Substitutions in a nanobody designed against a Gemmatimonadota IPT/TIG domain-containing protein

Target, from a Gemmatimonadota bacterium: MPGSYALKSFCSGTKPDRAGTSGNNITITGTNAIGNFSASVTSQGITTNYSGTYSTTPPDGITVHLTSPLPTDLVGTYRLRNDSLAVSGTVAGQRLSLVGTRVP

Starting nanobody: DVQLVESGGGLVQPGGSLRLSCAASGRLFRFSTMGWFRQAPGKAREFVVAINLKGETKDAVSLEGRFTISRDNAKNTVYLQINSLRPEDTAVYYCASLSIITTVIPEREENYDYWGQGTLVTVSS

Predicted structure:
Amino acid sequence: MPGSYALKSFCSGTKPDRAGTSGNNITITGTNAIGNFSASVTSQGITTNYSGTYSTTPPDGITVHLTSPLPTDLVGTYRLRNDSLAVSGTVAGQRLSLVGTRVP
Amino acid sequence: DVQLVESGGGLVQPGGSLRLSCAASGRLFRFSTMGWFRQAPGKAREFVVAINLKGETKDAVSLEGRFTISRDNAKNTVYLQINSLRPEDTAVYYCASLSIITTVIPEREENYDYWGQGTLVTVSS
């Protein structure tokens, strides 16, 4: 799971993809089981920097602990294949999903 | 998704005060940026004031601090206190929300995802 990813899609509930037209990115450090992330996401001219931790539970469970800009948890599933990472889950009952592709 | 319903509009005298309310749906209210816009007859809709998830606020400088926003996360409600009302404050006032988790407070209407139906404030001349 570690690496730098270009964010290709981001969806919340029924809202359209918010990944936008800019180079949104996620940096992941650690292992497939546990680690840290930071992300810079620009949507509609608004840039937000996110950071936190994650942990995984076999076969495909993930918990993402956002610490900045505000503490909250996403609980869901992930799929990691080749250069693609997909995460989907919920925050306080709201569905969220993202897809990133690894960059060199 | 988010539904927003404004209330509290009406007819007021110059120099008076008015408090508008906006009831929001959804469990993610406490993470949203909430804003107030207004549209006078024949004019473009303009930014009034907004509040982020940390309670920080930003207002339109031209309104001279007469407009104060507050939020009550337990009631999923945002308020607009309007003081020292002037005839030029006559407008439809709209509540808006931006549901991404951010501290940024944008001032352009295109940044906001959800909108209420508006509530009319009329200040007699």

The site comprised target strand residues, including Phe10, Ile46, Thr48, Tyr50, Val91 and Gln94, and loop residues, including Lys15, Arg18, Gln44, Pro69, Leu70 and Ala92. Numbering is sequential along each chain and follows no antibody scheme. No experimental measurements were used; all structures and binding effects are computational predictions. Each trial altered the nanobody and was compared with the working design, the best obtained up to that point.

Trial 1. Substitutions p.Ile101Leu and p.Thr103Asp were combined in CDR3, where the Ile101 backbone hydrogen-bonded to target Tyr50 and Thr103 grazed target Pro69. Predicted binding was stronger than in the starting design, and both were retained. Leu101 kept the backbone bond, while Asp103 and nanobody Lys54 packed against Pro69. Nanobody Phe31 exchanged target Thr72 for Ala92, and nanobody Asp113 lost its packing on target Lys15. Closer enclosure of Pro69 may have helped, although this trial could not separate the substitutions.

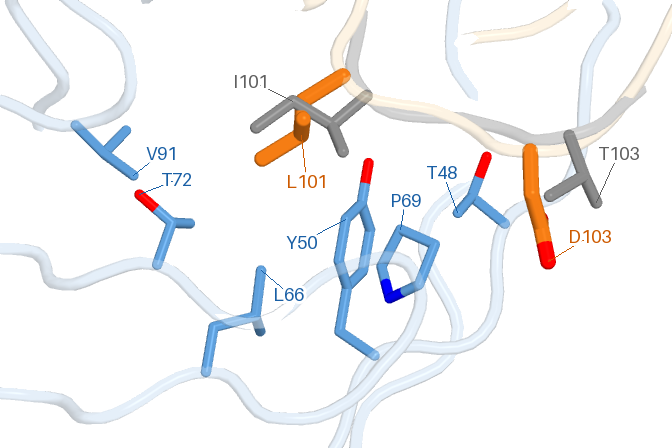
Substitutions p.Ile101Leu and p.Thr103Asp near target Tyr50, Leu66 and Pro69, with old side chains gray, new ones orange and target residues blue. In every panel, a dashed line is a polar contact in that particular model; the text follows the consensus of the predictions, so the two can differ.

Trial 2. In CDR3, p.Ser99Leu replaced a serine that lay just within reach of target Gln94. Neither the variant nor the working design was predicted to be the better binder, and Ser99 stayed. Leu99 found no stable contact, and nanobody Leu98 came away from target Ile46. The added hydrophobic bulk apparently had nothing to rest against.

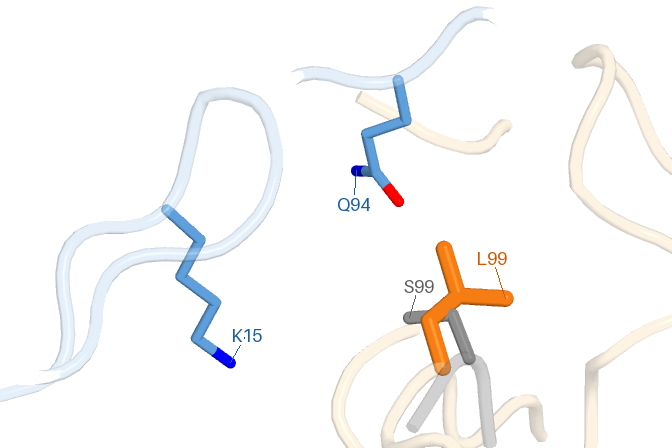
Substitution p.Ser99Leu with target Lys15 and Gln94.

Trial 3. Substitutions p.Phe31Arg (CDR1) and p.Pro106Tyr (CDR3) replaced residues that packed against target Leu70 and Ala92, and against target Ile46, respectively. In their presence, predicted binding appeared greatly diminished, and both were discarded. The nanobody could not be placed reliably on the target. Putting a charge on a nonpolar patch or removing proline's restraint on the loop could each have been responsible.

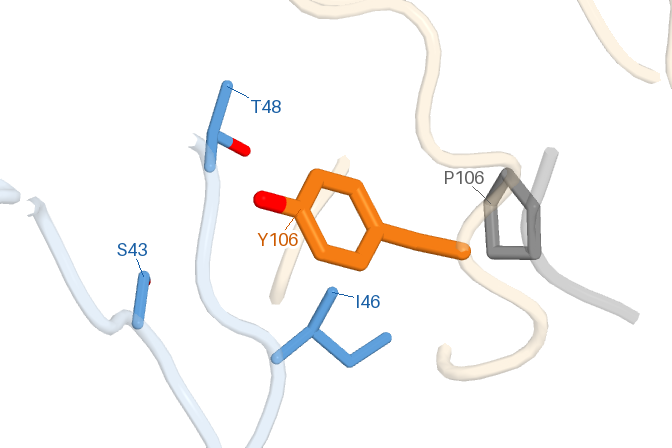
Substitution p.Pro106Tyr with target Ser43, Ile46 and Thr48.

Trial 4. Substitution p.Leu28Phe changed a CDR1 residue resting on target Ala92 and Gln94. It was predicted to be affinity-enhancing and entered the working design. Phe28 itself packed only on Gln94, but nanobody Phe31 gained target Thr72 and Val91, and nanobody Leu101 reached target Leu66. Nanobody Ile100 lost its packing on target Ser43, and nanobody Asn111 lost a backbone bond to target Gln44. The ring may have helped indirectly, by seating nearby hydrophobic residues better.

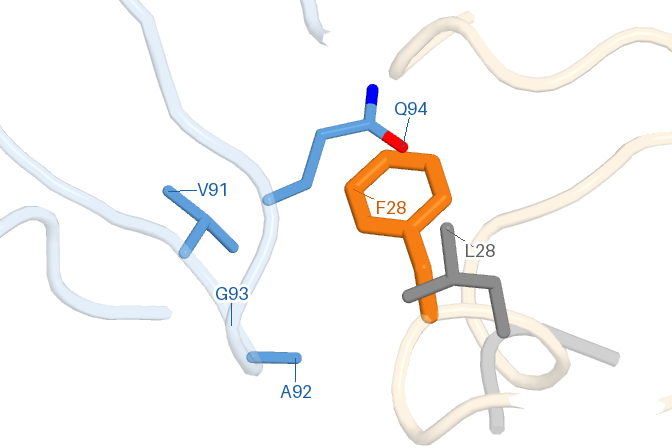
Substitution p.Leu28Phe with target Val91, Ala92 and Gln94.

Trial 5. Substitution p.Asp103Ser shortened and neutralized the CDR3 side chain lying against target Pro69. With serine, the target was expected to be held more weakly, so Asp103 was kept. Ser103 only brushed Pro69, and nanobody Lys54 also lost its packing there. Aspartate may both cover the proline and position the positively charged lysine.

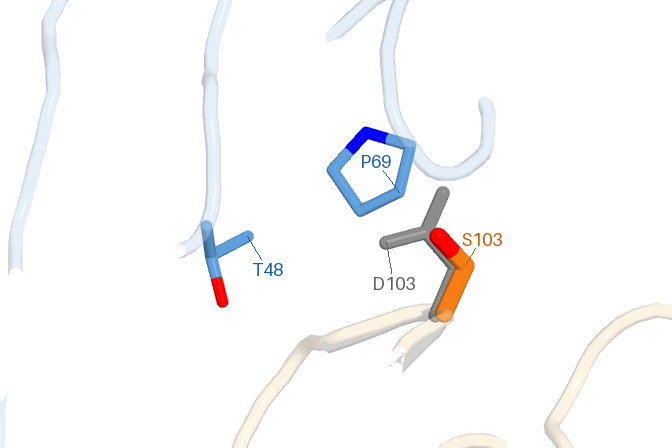
Substitution p.Asp103Ser with target Thr48 and Pro69.

Trial 6. Substitution p.Asp103Thr restored the starting residue in place of the aspartate that packed on target Pro69. The computed result was a loss of binding relative to the working design, which stood unchanged. Thr103 made marginal contact with Pro69, and nanobody Lys54 again left it. Nanobody Phe31 lost target Val91, and nanobody Leu101 traded target Leu66 for Thr72. This reversion isolated a benefit of Asp103 in this background, plausibly through better packing around Pro69.

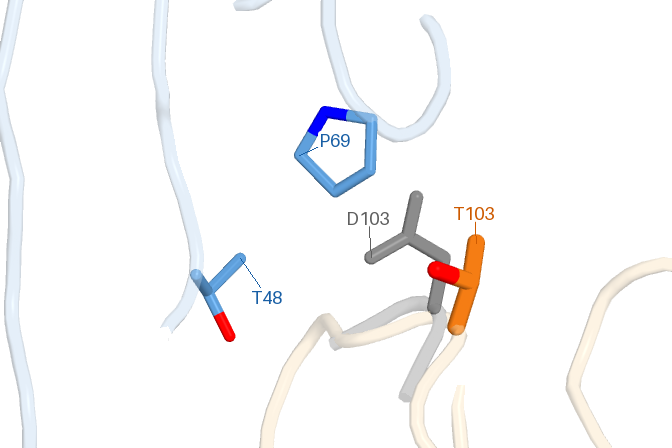
Substitution p.Asp103Thr with target Thr48 and Pro69.

Trial 7. Substitutions p.Phe28Tyr and p.Phe31Trp enlarged the CDR1 rings, of which Phe28 contacted target Gln94 and Phe31 covered target Leu70, Thr72, Val91 and Ala92. Modelled binding was weaker than in the working design, and neither was adopted. Tyr28 kept Gln94, but Trp31 retained only Leu70 and Ala92. Elsewhere in the nanobody, Ser99 lost a backbone bond to target Gln94 and Leu101 left target Leu66, although Lys54 bonded to the target Pro69 backbone and Ile100 reached target Ile46. The larger rings may have fitted less well, but their separate effects were unresolved.

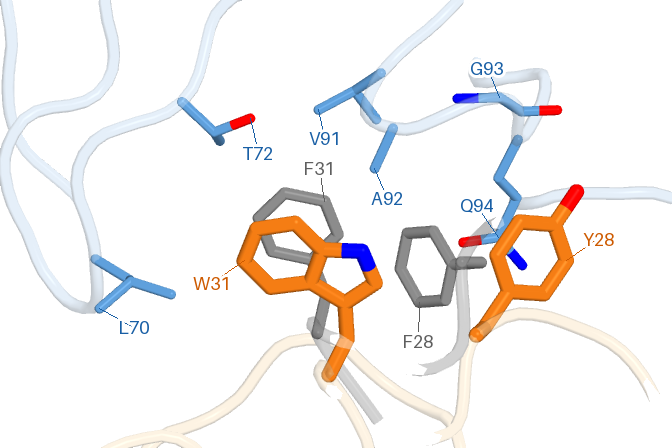
Substitutions p.Phe28Tyr and p.Phe31Trp with target Leu70, Thr72, Val91, Ala92 and Gln94.

Trial 8. Substitutions p.Asp103Leu and p.Asn111Gly were paired in CDR3. Asp103 packed on target Pro69, while Asn111 hydrogen-bonded to the backbone of target Gln44 and rested on target Ile46. Of the two designs, the working design was by far the better predicted binder and was kept. Leu103 still packed on Pro69, but Gly111 scarcely reached Gln44 or Ile46. Nanobody Lys54 left Pro69, and nanobody Phe31 left target Val91. Losing the asparagine's bond, gaining glycine's flexibility and removing the aspartate could all have contributed.

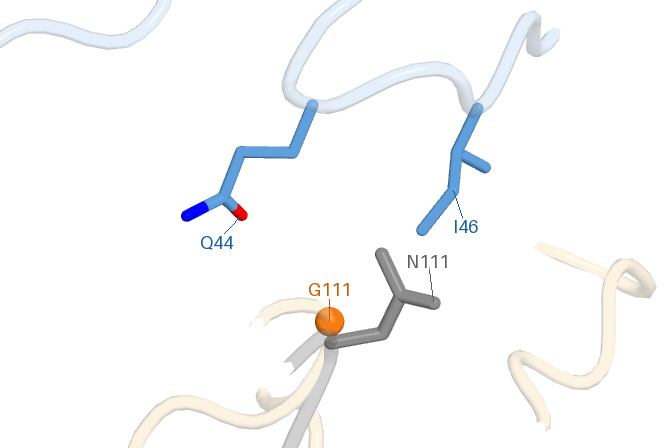
Substitution p.Asn111Gly with target Gln44 and Ile46.

Trial 9. Substitution p.Ile100Leu altered a CDR3 residue in only glancing contact with target Ser12, Ser43 and Gln44. In its presence, predicted binding appeared enhanced, and it was carried forward. Leu100 packed against target Phe10 and Ile46. Leucine is the same size as isoleucine but branches farther from the backbone, which probably let it reach this hydrophobic surface.

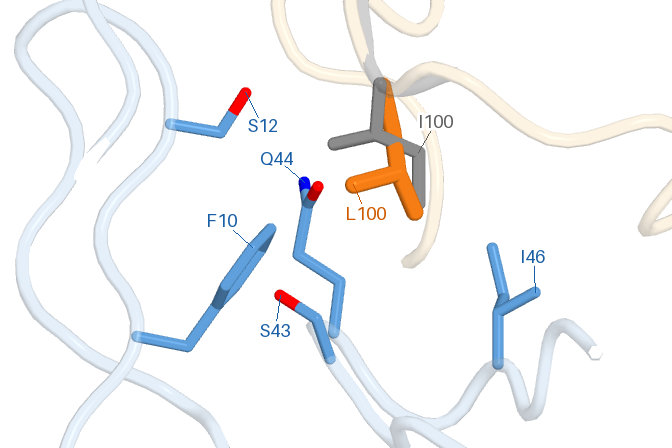
Substitution p.Ile100Leu with target Phe10, Ser12, Ser43, Gln44 and Ile46.

Trial 10. Substitutions p.Thr102Ile and p.Asp113Gln were made in CDR3. Thr102 packed on target Ile46 and Thr48 and hydrogen-bonded to the latter; Asp113 packed on target Lys15 and formed salt bridges with it and Arg18. The variant was predicted to be strongly affinity-lowering and was set aside. The nanobody shifted, leaving Ile102 with faint contacts and Gln113 with packing and a backbone bond to Lys15. Nanobody Asp103 bonded to Thr48, but nanobody Phe31, Ser99 and Leu100 lost contacts. Removal of the hydroxyl, the negative charge or both probably unseated the loop.

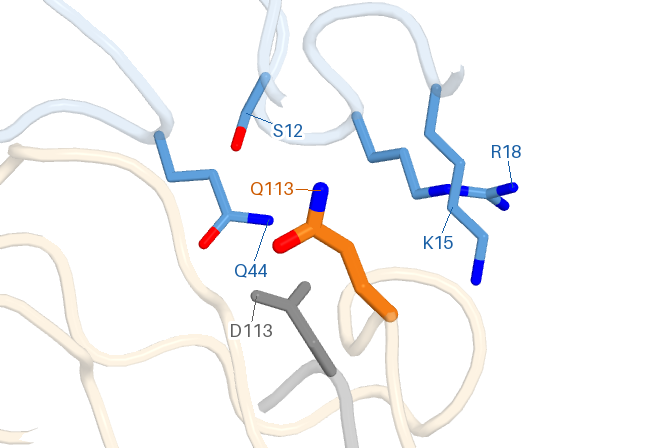
Substitution p.Asp113Gln with target Lys15 and Arg18.

Trial 11. Substitution p.Leu100Tyr put an aromatic ring where CDR3 met target Phe10 and Ile46. Were it adopted, the target was expected to be held less tightly, so Leu100 remained. Tyr100 kept Phe10 but lost Ile46. New contacts of nanobody Asp1 with target Thr14, and of nanobody Leu101 with target Pro69, did not compensate. The flat ring seemed less able than leucine to fit against Phe10 and Ile46 together.

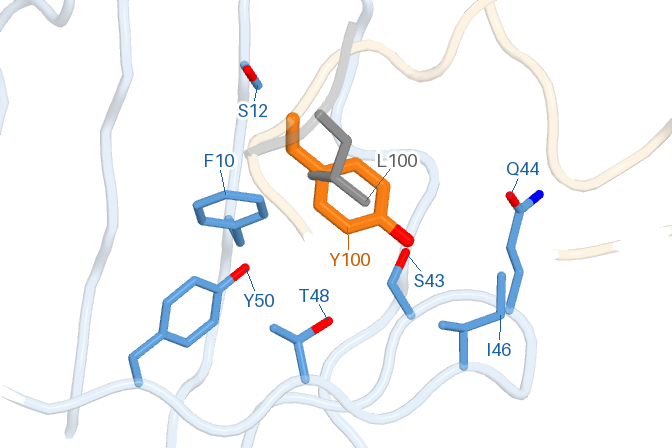
Substitution p.Leu100Tyr with target Phe10, Ile46, Thr48 and Tyr50.

Trial 12. Substitution p.Tyr114Trp enlarged a CDR3 residue that skimmed target Thr14. The computed result was approximate parity with the working design, and tyrosine was kept. Trp114 touched Thr14 just as lightly, suggesting that this position lay too far out for a larger ring to help.

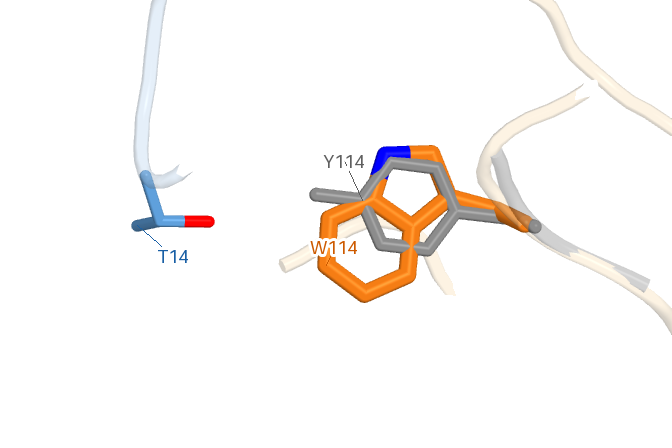
Substitution p.Tyr114Trp with target Thr14.

Trial 13. In CDR2, p.Leu53Phe replaced a leucine that packed against target Leu70. Predicted binding was much weaker than in the working design, and the substitution was dropped. Phe53 contacted both Leu70 and Pro69, and nanobody Tyr114 gained a hydrogen bond to target Thr14. However, nanobody Lys54 lost Pro69 and nanobody Leu101 lost target Leu66. The ring may have crowded its neighbors, although the contacts did not fully explain so large a loss.

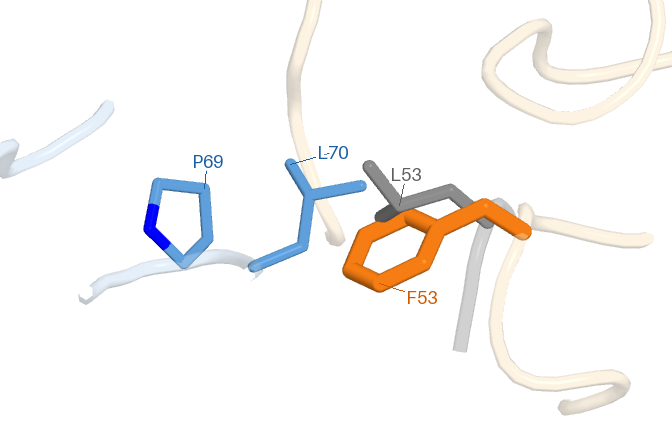
Substitution p.Leu53Phe with target Pro69 and Leu70.

Trial 14. Substitution p.Arg27Glu reversed the charge of a CDR1 residue resting on target Ala92. Neither design emerged as the better predicted binder, and Arg27 stayed. Glu27 packed on Ala92 as arginine had, consistent with a nonpolar contact that was indifferent to the charge at the side chain's tip.

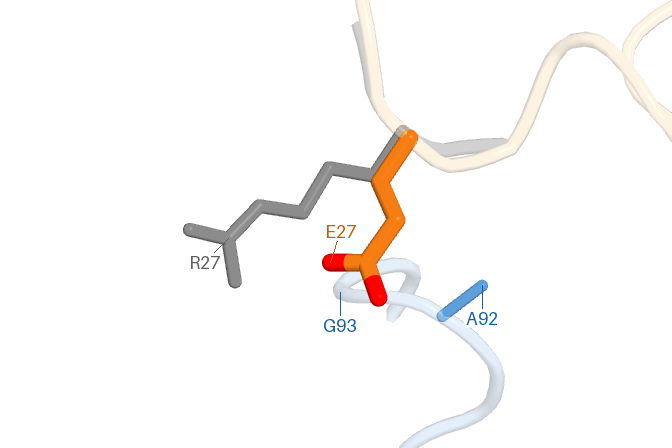
Substitution p.Arg27Glu with target Ala92 and Gly93.

Trial 15. Substitution p.Thr102Pro replaced the CDR3 threonine that lay on target Ile46 and Thr48 and hydrogen-bonded to Thr48. With proline present, modelled binding appeared severely diminished, and Thr102 was retained. No dependable binding orientation was obtained. Proline lacks both the hydroxyl and a backbone amide hydrogen, and its ring may have distorted the loop beside the backbone bond from nanobody Leu101 to target Tyr50.

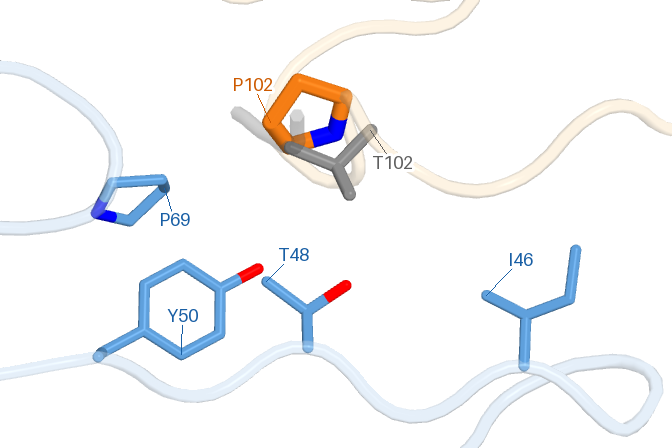
Substitution p.Thr102Pro with target Ile46, Thr48 and Tyr50.

Trial 16. Substitution p.Tyr114Phe removed the hydroxyl from the CDR3 ring that lightly touched target Thr14. It was predicted to be affinity-preserving, and the working design was left unchanged. Phe114 made no persistent target contact, again suggesting that this side chain contributed little.

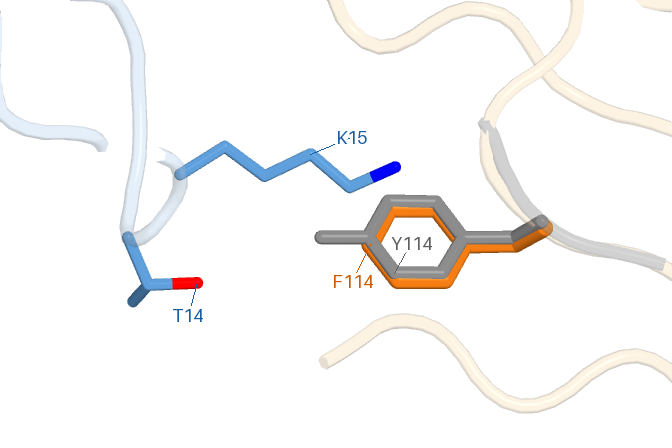
Substitution p.Tyr114Phe with target Thr14 and Lys15.

The best design overall was that of trial 9, carrying p.Leu28Phe, p.Ile100Leu, p.Ile101Leu and p.Thr103Asp. Its interface was modelled with confidence, and its predicted binding was far better than that of the starting nanobody.

Final nanobody: DVQLVESGGGLVQPGGSLRLSCAASGRFFRFSTMGWFRQAPGKAREFVVAINLKGETKDAVSLEGRFTISRDNAKNTVYLQINSLRPEDTAVYYCASLSLLTDVIPEREENYDYWGQGTLVTVSS

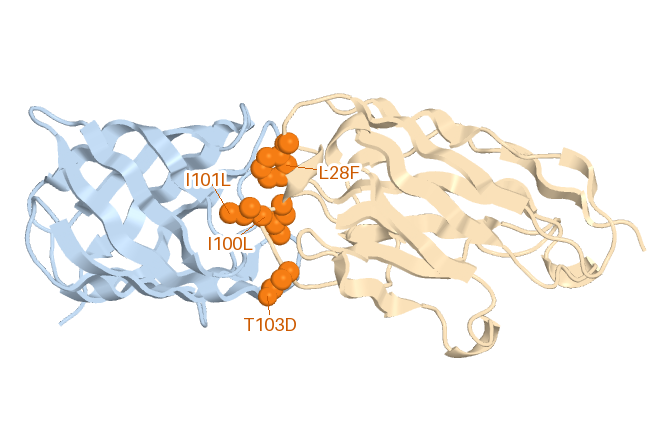
The final complex, with the target pale blue, the nanobody pale orange and side chains that differ from the start shown as orange spheres.

The predictions favored closely fitting nonpolar side chains: nanobody Leu100 against target Phe10 and Ile46, Leu53 against target Leu70, and Phe28 and Phe31 over the target surface spanning Leu70, Thr72, Val91, Ala92 and Gln94. Nanobody Leu101 bonded through its backbone to target Tyr50, and Val104 and Pro106 helped cover target Ile46. Beside target Pro69 and nanobody Lys54, aspartate was preferred to serine or threonine at position 103.

They also favored keeping the nanobody's polar anchors: Thr102 at target Thr48, Asn111 at the target Gln44 backbone, and acidic Asp113 facing target Lys15 and Arg18, although the last two were changed only in pairs with other residues. Nanobody positions 27, 99 and 114 tolerated the replacements tried without predicted gain. The substitutions to avoid were aromatic rings at 53 or 100, proline at 102, joint enlargement of the rings at 28 and 31, and arginine at 31 together with tyrosine at 106.